Antibody replacements against a bacterial DUF5679 protein

The surface covered by this antibody Fv spanned strands, loops and helical segments of a bacterial DUF5679 domain-containing protein, and mixed lysines and arginines with aliphatic and aromatic side chains. None of these binders was made or assayed, so all structures and binding effects are predictions.

Target sequence: MIKKILAPVQAWILLQGKCVGCGRNLSGAKKVEISGSLQKVICRCSRIYVFDKRRGRYHRATFEEAGYGKN

Starting design: VH: QVQLVESGGGVVQPGRSLRLSCAASGFTFSDYTMHWVRQAPGKGLEWVAIISADGSYKYYADSVKGRFTISRDNSKNTLHLQMNSLRAEDTAIYYCARQLKDDDPYLIFGTIAVWGQGTTVTVSS VL: QSVLTQPPSVSEAPRQRVTISCSGSSSDIEDVSINWYQQFPGKAPKLLIYYDDQRPSGVSDRFSGSKSGTSASLAISGLQSEDEAYYYCAANLPLLLRHVFGGGTKLTVL

Modelled complex:
């Protein structure tokens, strides 16, 4: 129940350019260029996002995009 | 009451192997990312390894990579550290540690919060 | 290798305030959160501060954390003899797939 309600709120928070965990603005977060117009964006709370500079939008990094590999 | 109890420490010769265990109680073990942290005699804390709650992701300090393996058995509430090719510089107290719980499944590296009392490993000839 | 630098020792009189610094070798430290741990001799570390300035329940408000630029600080007010311990800063470094601890600071209460 709570997760189902929180998913739309998290999407809305991310559309505002904020971290879904700590609420900080992602515009001030550490950025690392990846490929094309994409940047990896690392919040101070350790959550990782991808910013598409052409679309002006964030998405939550997949584990592969974040650089996490299964061991 | 939350408890982490390490065991399996001892005195071994260089090049030998040792397996540490950590028994967890008082919380839902499978919900928590776990760590090993060590402290050489008279020295500071050194992070050793992390394992995600379901065991799918494991990472190691460069000083132990390739020699140590972290693992967990969620059905027995135990964390393990297999230590191979031991060296004198591996001599330390080894702490089992629990990360703060986070409801976000994509957060791997969070705050180390609860610590056991440690088990001592001595590597000497 | 430690990325976090702490003074080896600090001292201050009872009932006074002391700060313990934690600095990085680069500006990357300002982009991460700093945790602080207290360790008495022969005992396990205890979490005092996380996310730069958050206290877990059960930690006295005499302990506070802050961060400015590339330096973080732990402040202890109203110093008591039982505050003599080692204090470690630490950082979560998800880009480097590791955690790191500072070298530790011994606090002496004179």
């Amino acid at each position: 129940m709570i997760k189902k309600i929180l998913a739309p709120v998290q999407a809305w928070i991310l559309l505002q350019g904020k971290c879904v965990g700590c609420g900080r603005n992602l515009s001030g977060a550490k950025k690392v260029e990846i490929s094309g117009s994409l940047q990896k964006v690392i919040c101070r709370c350790s959550r990782i996002y991808v910013f598409d500079k052409r679309r002006g939008r964030y998405h939550r990094a997949t584990f592969e995009e974040a650089g996490y590999g299964k061991n | 009451q939350v408890q982490l109890v390490e065991s399996g420490g001892g005195v071994v010769q260089p090049g030998r192997s040792l397996r540490l265990s950590c028994a967890a109680s008082g919380f839902t073990f499978s919900d928590y990312t776990m760590h090993w942290v060590r402290q050489a005699p008279g020295k500071g804390l050194e992070w050793v390894a992390i394992i995600s709650a379901d065991g799918s992701y494991k990472y190691y300090a460069d000083s132990v990579k390739g020699r140590f393996t972290i693992s967990r058995d969620n059905s027995k509430n135990t964390l393990h550290l297999q230590m191979n090719s031991l060296r004198a510089e591996d001599t330390a107290i080894y702490y089992c540690a629990r990360q703060l719980k986070d409801d976000d499944p994509y957060l791997i590296f969070g705050t180390i919060a609860v610590w056991g009392q440690g088990t001592t490993v001595t590597v000497s000839s | 290798q430690s990325v976090l630098t702490q003074p080896p020792s600090v001292s201050e009189a009872p009932r006074q305030r002391v700060t313990i610094s934690c600095s990085g070798s680069s500006s990357d430290i300002e982009d991460v959160s700093i945790n602080w741990y207290q360790q008495f001799p022969g005992k396990a570390p205890k979490l005092l501060i996380y996310y730069d300035d958050q206290r877990p329940s059960g930690v006295s408000d005499r302990f506070s954390g802050s961060k400015s630029g590339t330096s973080a600080s732990l402040a202890i007010s109203g110093l008591q003899s039982e505050d003599e311990a080692y204090y470690y800063c630490a950082a979560n470094l998800p880009l480097l797939l590791r955690h790191v601890f500072g070298g530790g600071t011994k606090l002496t209460v004179l």

The prefixes H: and L: mark the binder's heavy and light chains, and unprefixed residues belong to the target. Numbering is sequential along each chain and follows no antibody scheme. Each mutant was built from and compared with the baseline, the best design up to that point.

The first mutant, with valine in place of H:Leu100 and glutamine in place of H:Tyr106, outperformed the starting design in silico and became the baseline. The starting design had no reliable placement on the target, whereas the mutant did. In CDR-H3, H:Gln106 lay against Arg60 and Phe63 and hydrogen-bonded to the backbone of Ala61, a role suited to a flexible side chain ending in an amide. H:Val100 made no lasting contact, so glutamine seemed the likelier contributor, although the replacements were not tested separately.

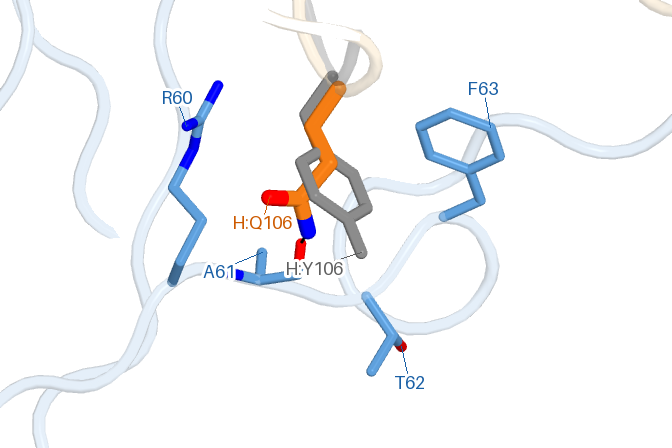
Glutamine in place of H:Tyr106 near Arg60, Ala61, Thr62 and Phe63, with the old side chain gray, the new one orange and target residues blue. Throughout, dashed lines are the polar contacts of just the one model drawn; the text goes by what most predictions agree on, which may be fewer bonds.

Histidine in place of H:Phe109, together with tyrosine in place of L:Asp52, was expected to hurt badly. The phenylalanine had rested against Tyr68, and the CDR-L2 aspartate had formed a salt bridge with Arg24. The mutant could not be placed with confidence. Either the smaller, more polar ring or the lost charge could have been responsible.

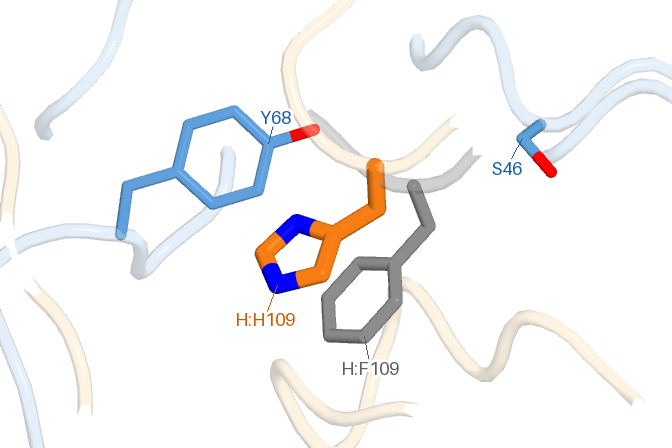
Histidine in place of H:Phe109, with Ser46 and Tyr68.

The next mutant had glutamate in place of H:Gln99, glycine in place of L:Ser33 and isoleucine in place of L:Tyr51. It outperformed the baseline in silico, and all three replacements were carried forward. In CDR-L1, glycine gave up serine's side-chain hydrogen bond but kept the backbone-to-backbone bond with Arg44. In CDR-L2, isoleucine touched both Arg44 and Cys45, where tyrosine had reached only Cys45. H:Glu99, like the glutamine before it, had no persistent target contact. Elsewhere, H:Phe109 gained a backbone hydrogen bond to Ser46, while L:Leu95 lost contact with Lys30. Smaller side chains may have let the target's loop settle closer.

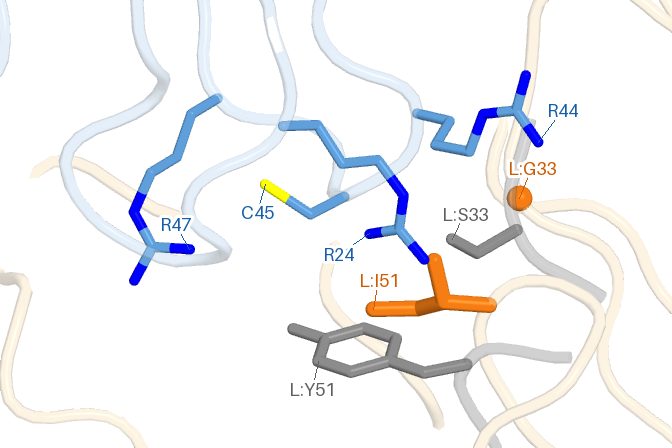
Isoleucine in place of L:Tyr51 and glycine in place of L:Ser33, with Arg24, Arg44, Cys45 and Arg47.

With phenylalanine in place of H:Tyr57, threonine in place of H:Asp102 and lysine in place of L:Asp52, the design greatly underperformed in silico. In the baseline, the CDR-H2 tyrosine lay against Phe63, Tyr68 and Gly69, H:Asp102 paired with Arg47, and L:Asp52 now paired with Arg44. No dependable pose remained. Removing these acids and putting a positive charge near an arginine probably mattered more than losing tyrosine's hydroxyl.

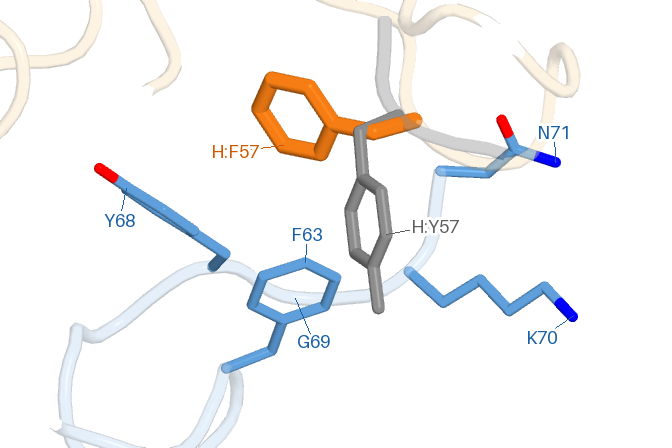
Phenylalanine in place of H:Tyr57, overlaid on the baseline pose beside Phe63, Tyr68 and Gly69.

A large drop in predicted binding followed from aspartate in place of L:Gly33 and phenylalanine in place of L:Asp52. Both original residues had held Arg44, glycine through its backbone and aspartate through its charge. The mutant's placement was uncertain, but the new acid evidently did not make up for the combined change, and it may have crowded the backbone contact.

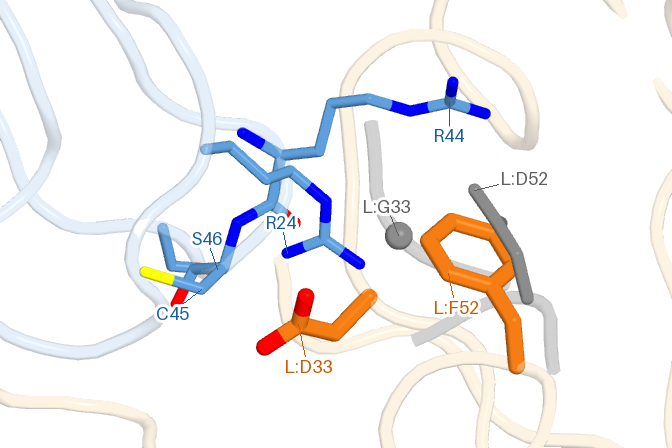
Aspartate in place of L:Gly33 and phenylalanine in place of L:Asp52, with Arg24, Arg44, Cys45 and Ser46.

Glycine in place of H:Lys58, phenylalanine in place of H:Tyr59 and serine in place of L:Pro94 were together expected to hurt severely. The lysine had only grazed Asn71, and the tyrosine had brushed Tyr68 and Gly69, while the CDR-L3 proline sat against Ser46. Such modest contacts hardly explained why no convincing complex emerged. Adding glycine and removing proline may have loosened the loops.

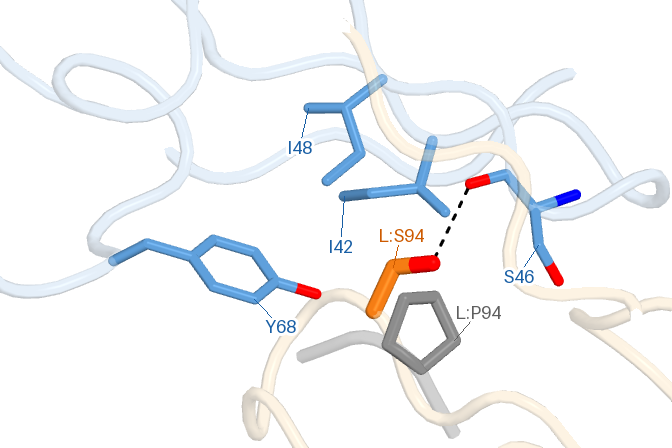
Serine in place of L:Pro94, with Ile42, Ser46, Ile48 and Tyr68.

Another mutant combined threonine in place of H:Ser56, asparagine in place of H:Asp104 and alanine in place of L:Gly33. It underperformed by a wide margin in silico and lacked a trustworthy pose. The serine had only skimmed Asn71, but H:Asp104 had formed salt bridges with Arg47 and Arg60, which the similarly shaped but neutral asparagine cannot make. Alanine's methyl group might also have disturbed the backbone bond to Arg44.

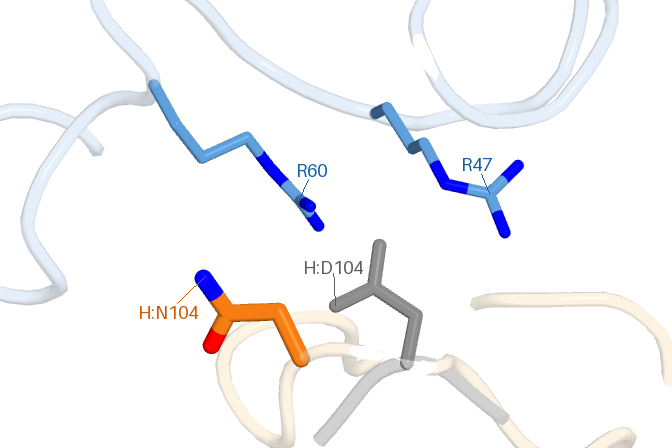
Asparagine in place of H:Asp104, with Arg47 and Arg60.

Aspartate in place of H:Tyr57, tyrosine in place of H:Leu107 and valine in place of H:Phe109 left the design far behind the baseline in silico. The original aromatic rings had both contacted Tyr68, and the leucine had fitted against Ser46 and Arg47. The mutant had no well-defined binding position, plausibly because it lost those rings while adding bulk where the leucine had been.

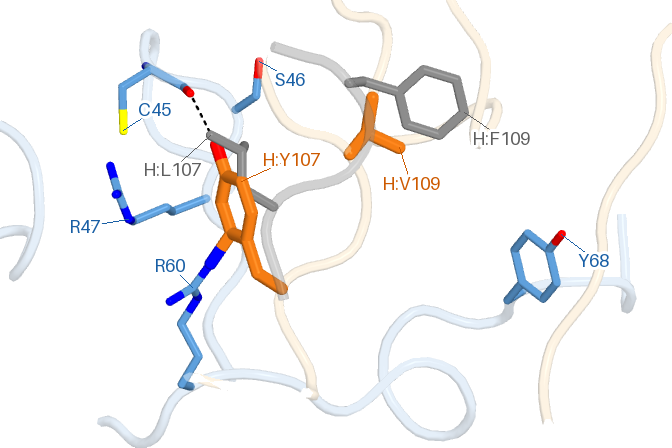
Tyrosine in place of H:Leu107 and valine in place of H:Phe109, with Ser46, Arg47, Arg60 and Tyr68.

The pairing of aspartate in place of H:Gly55 with proline in place of H:Phe109 was expected to hurt greatly. The glycine had no regular target partner, whereas H:Phe109 used its ring against Tyr68 and its backbone to bond with Ser46. Proline lacks both an aromatic ring and a backbone NH, which could explain why the pose became uncertain, although replacing glycine might also have strained CDR-H2.

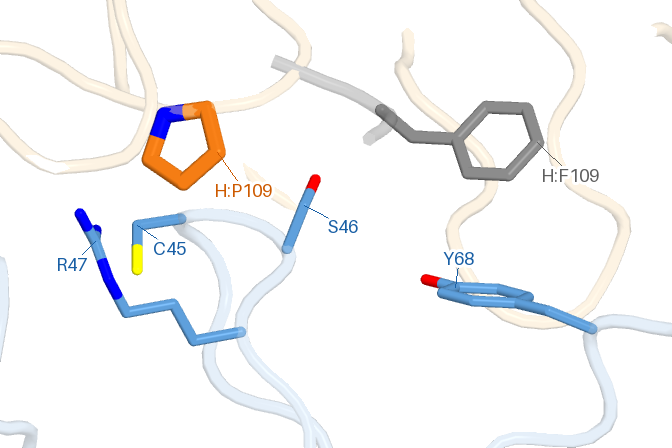
Proline in place of H:Phe109, overlaid on the baseline pose beside Cys45, Ser46, Arg47 and Tyr68.

Within CDR-H3, a mutant with phenylalanine in place of H:Asp103, phenylalanine in place of H:Ile108 and glutamine in place of H:Phe109 strongly underperformed in silico. The aspartate had scarcely reached Ile2, but the other two residues had pressed against Tyr68. No reliable arrangement was found, suggesting that a ring one position earlier could not readily stand in for the original hydrophobic pair.

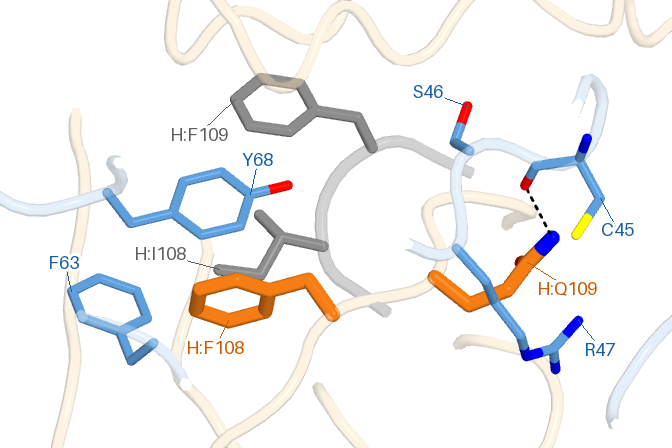
Phenylalanine in place of H:Ile108 and glutamine in place of H:Phe109, with Ser46, Phe63 and Tyr68.

Serine in place of H:Asp31, glutamate in place of L:Asp53 and asparagine in place of L:Pro94 were expected to hurt heavily, and left the binding position unresolved. H:Asp31, in CDR-H1, had made no stable contact, L:Asp53 had formed a salt bridge with Arg24, and the proline had met Ser46. Glutamate kept the charge but lengthened its reach. Both mutants lacking L:Pro94 fared poorly, hinting that its rigid ring mattered, though neither isolated it.

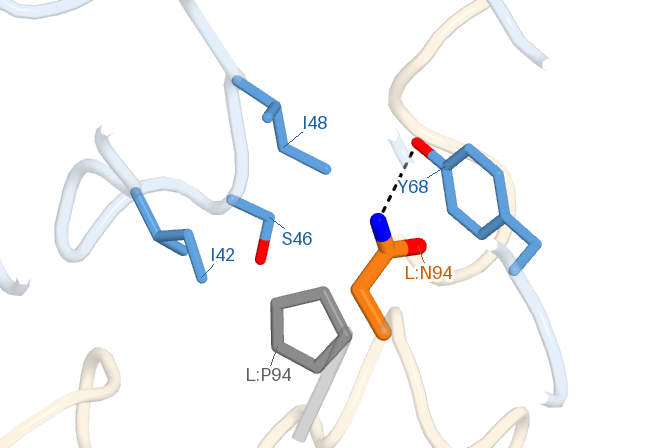
Asparagine in place of L:Pro94, with Ile42, Ser46, Ile48 and Tyr68.

Given tyrosine in place of H:Asp31, serine in place of H:Asp104 and leucine in place of L:Val32, the binder underperformed sharply in silico. H:Tyr31 still had no consistent contact, and L:Leu32 grazed Arg44 as valine had. H:Ser104, however, offered only a hydrogen bond to Arg60, where aspartate had bridged Arg47 and Arg60. Together with the asparagine mutant, this pointed to a need for negative charge there.

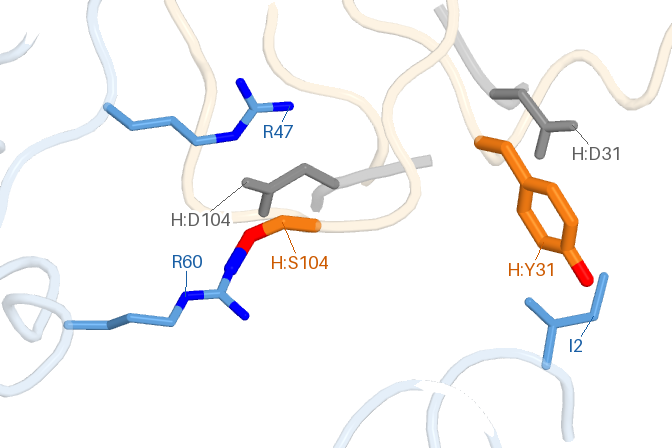
Serine in place of H:Asp104 and tyrosine in place of H:Asp31, with Ile2, Arg47 and Arg60.

Glutamate in place of H:Ser56, threonine in place of H:Lys58 and aspartate in place of H:Leu107 were expected to hurt, though less severely. The pose shifted, and H:Asp107 traded leucine's packing for a salt bridge with Arg47. H:Glu56 and H:Thr58 made backbone hydrogen bonds with Asn71 and Gly69, respectively, and their CDR-H2 neighbours gained contacts with Phe63, Glu64 and Asn71. Meanwhile, H:Asp104 stopped packing against Arg47, and H:Gln106 lost Ala61 and Phe63. The losses in CDR-H3 apparently outweighed the gains, even with a new charge pair.

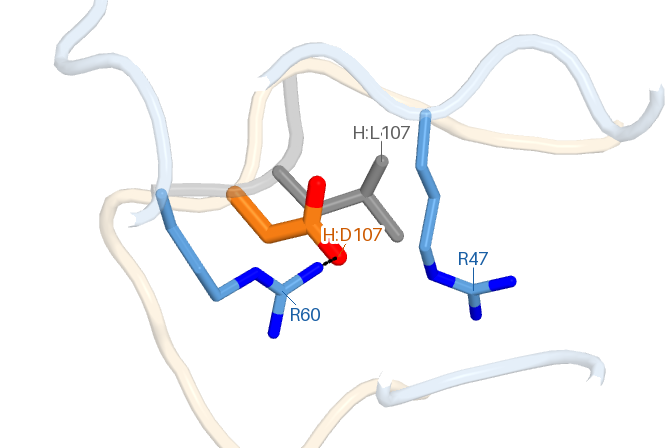
Aspartate in place of H:Leu107 beside Arg47 and Arg60, with the old binder overlaid on the new pose.

A mutant bearing serine in place of H:Tyr57, phenylalanine in place of L:Leu95 and tyrosine in place of L:Leu97 fell far short of the baseline in silico. In CDR-L3, L:Phe95 kept Ile42 and added Lys30, while L:Tyr97 kept Tyr68, added Gly67 and bonded to the Ala66 backbone. H:Tyr59 also gained a bond to the Gly67 backbone. Yet H:Ser57 exchanged tyrosine's broad contact with Phe63, Tyr68 and Gly69 for a hydrogen bond to the Gly69 backbone. Lost aromatic packing was the likeliest cost.

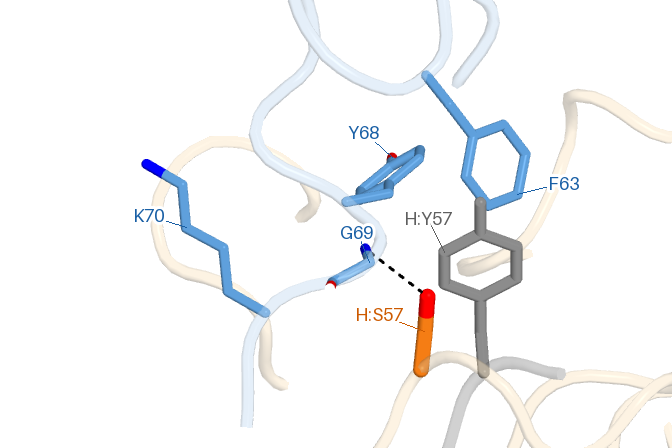
Serine in place of H:Tyr57, with Phe63, Tyr68, Gly69 and Lys70.

Arginine in place of H:Ser56, leucine in place of H:Val100 and arginine in place of H:Lys101 were together expected to help, and were kept. None of the new residues touched the target consistently, and serine's faint contact with Asn71 disappeared, so the contacts did not explain the gain. The return of the original leucine suggested that valine had not been essential to the first improvement.

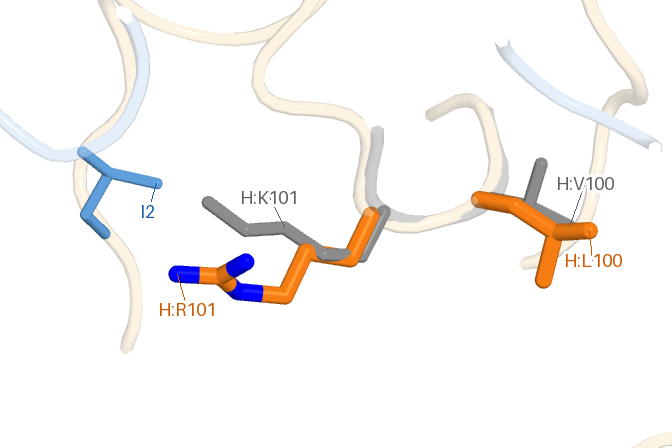
Arginine in place of H:Lys101 and leucine in place of H:Val100, with Ile2.

That mutant was the best overall and far outperformed the start in silico, although its predicted interface was only moderately confident. It differed from the start by H:Arg56, H:Glu99, H:Arg101, H:Gln106, L:Gly33 and L:Ile51.

Final design: VH: QVQLVESGGGVVQPGRSLRLSCAASGFTFSDYTMHWVRQAPGKGLEWVAIISADGRYKYYADSVKGRFTISRDNSKNTLHLQMNSLRAEDTAIYYCARELRDDDPQLIFGTIAVWGQGTTVTVSS VL: QSVLTQPPSVSEAPRQRVTISCSGSSSDIEDVGINWYQQFPGKAPKLLIYIDDQRPSGVSDRFSGSKSGTSASLAISGLQSEDEAYYYCAANLPLLLRHVFGGGTKLTVL

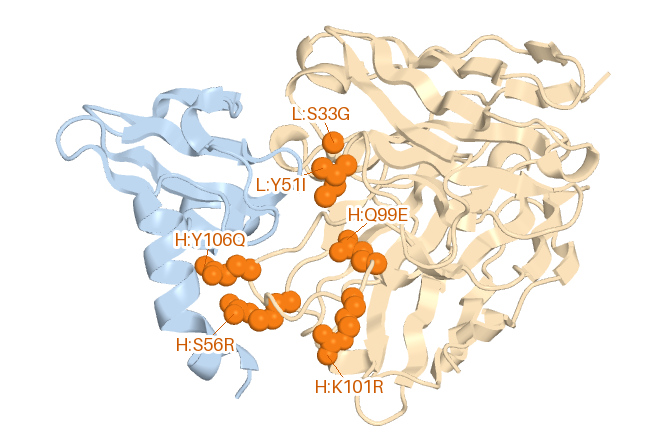
The final complex, with the target pale blue, the binder pale orange and side chains that differ from the start as orange spheres.

The predictions favored acids facing the target's basic residues: H:Asp104 at Arg47 and Arg60, and L:Asp52 at Arg44, with an untested pairing of L:Asp31 and Lys30. Around Tyr68 they favored aromatic H:Tyr57 and H:Phe109, supported by aliphatic H:Ile108 and L:Leu97, while H:Gln106 supplied an amide for the Ala61 backbone. From Arg44 to Arg47, the preferred partners were tiny L:Gly33, rigid L:Pro94 and hydrophobic L:Ile51 and H:Leu107. Because replacements always came in groups, each preference remains an inference. On that evidence, the predictions argued against neutralizing the interface acids, shrinking the rings around Tyr68, or trading established packing for extra polar contacts.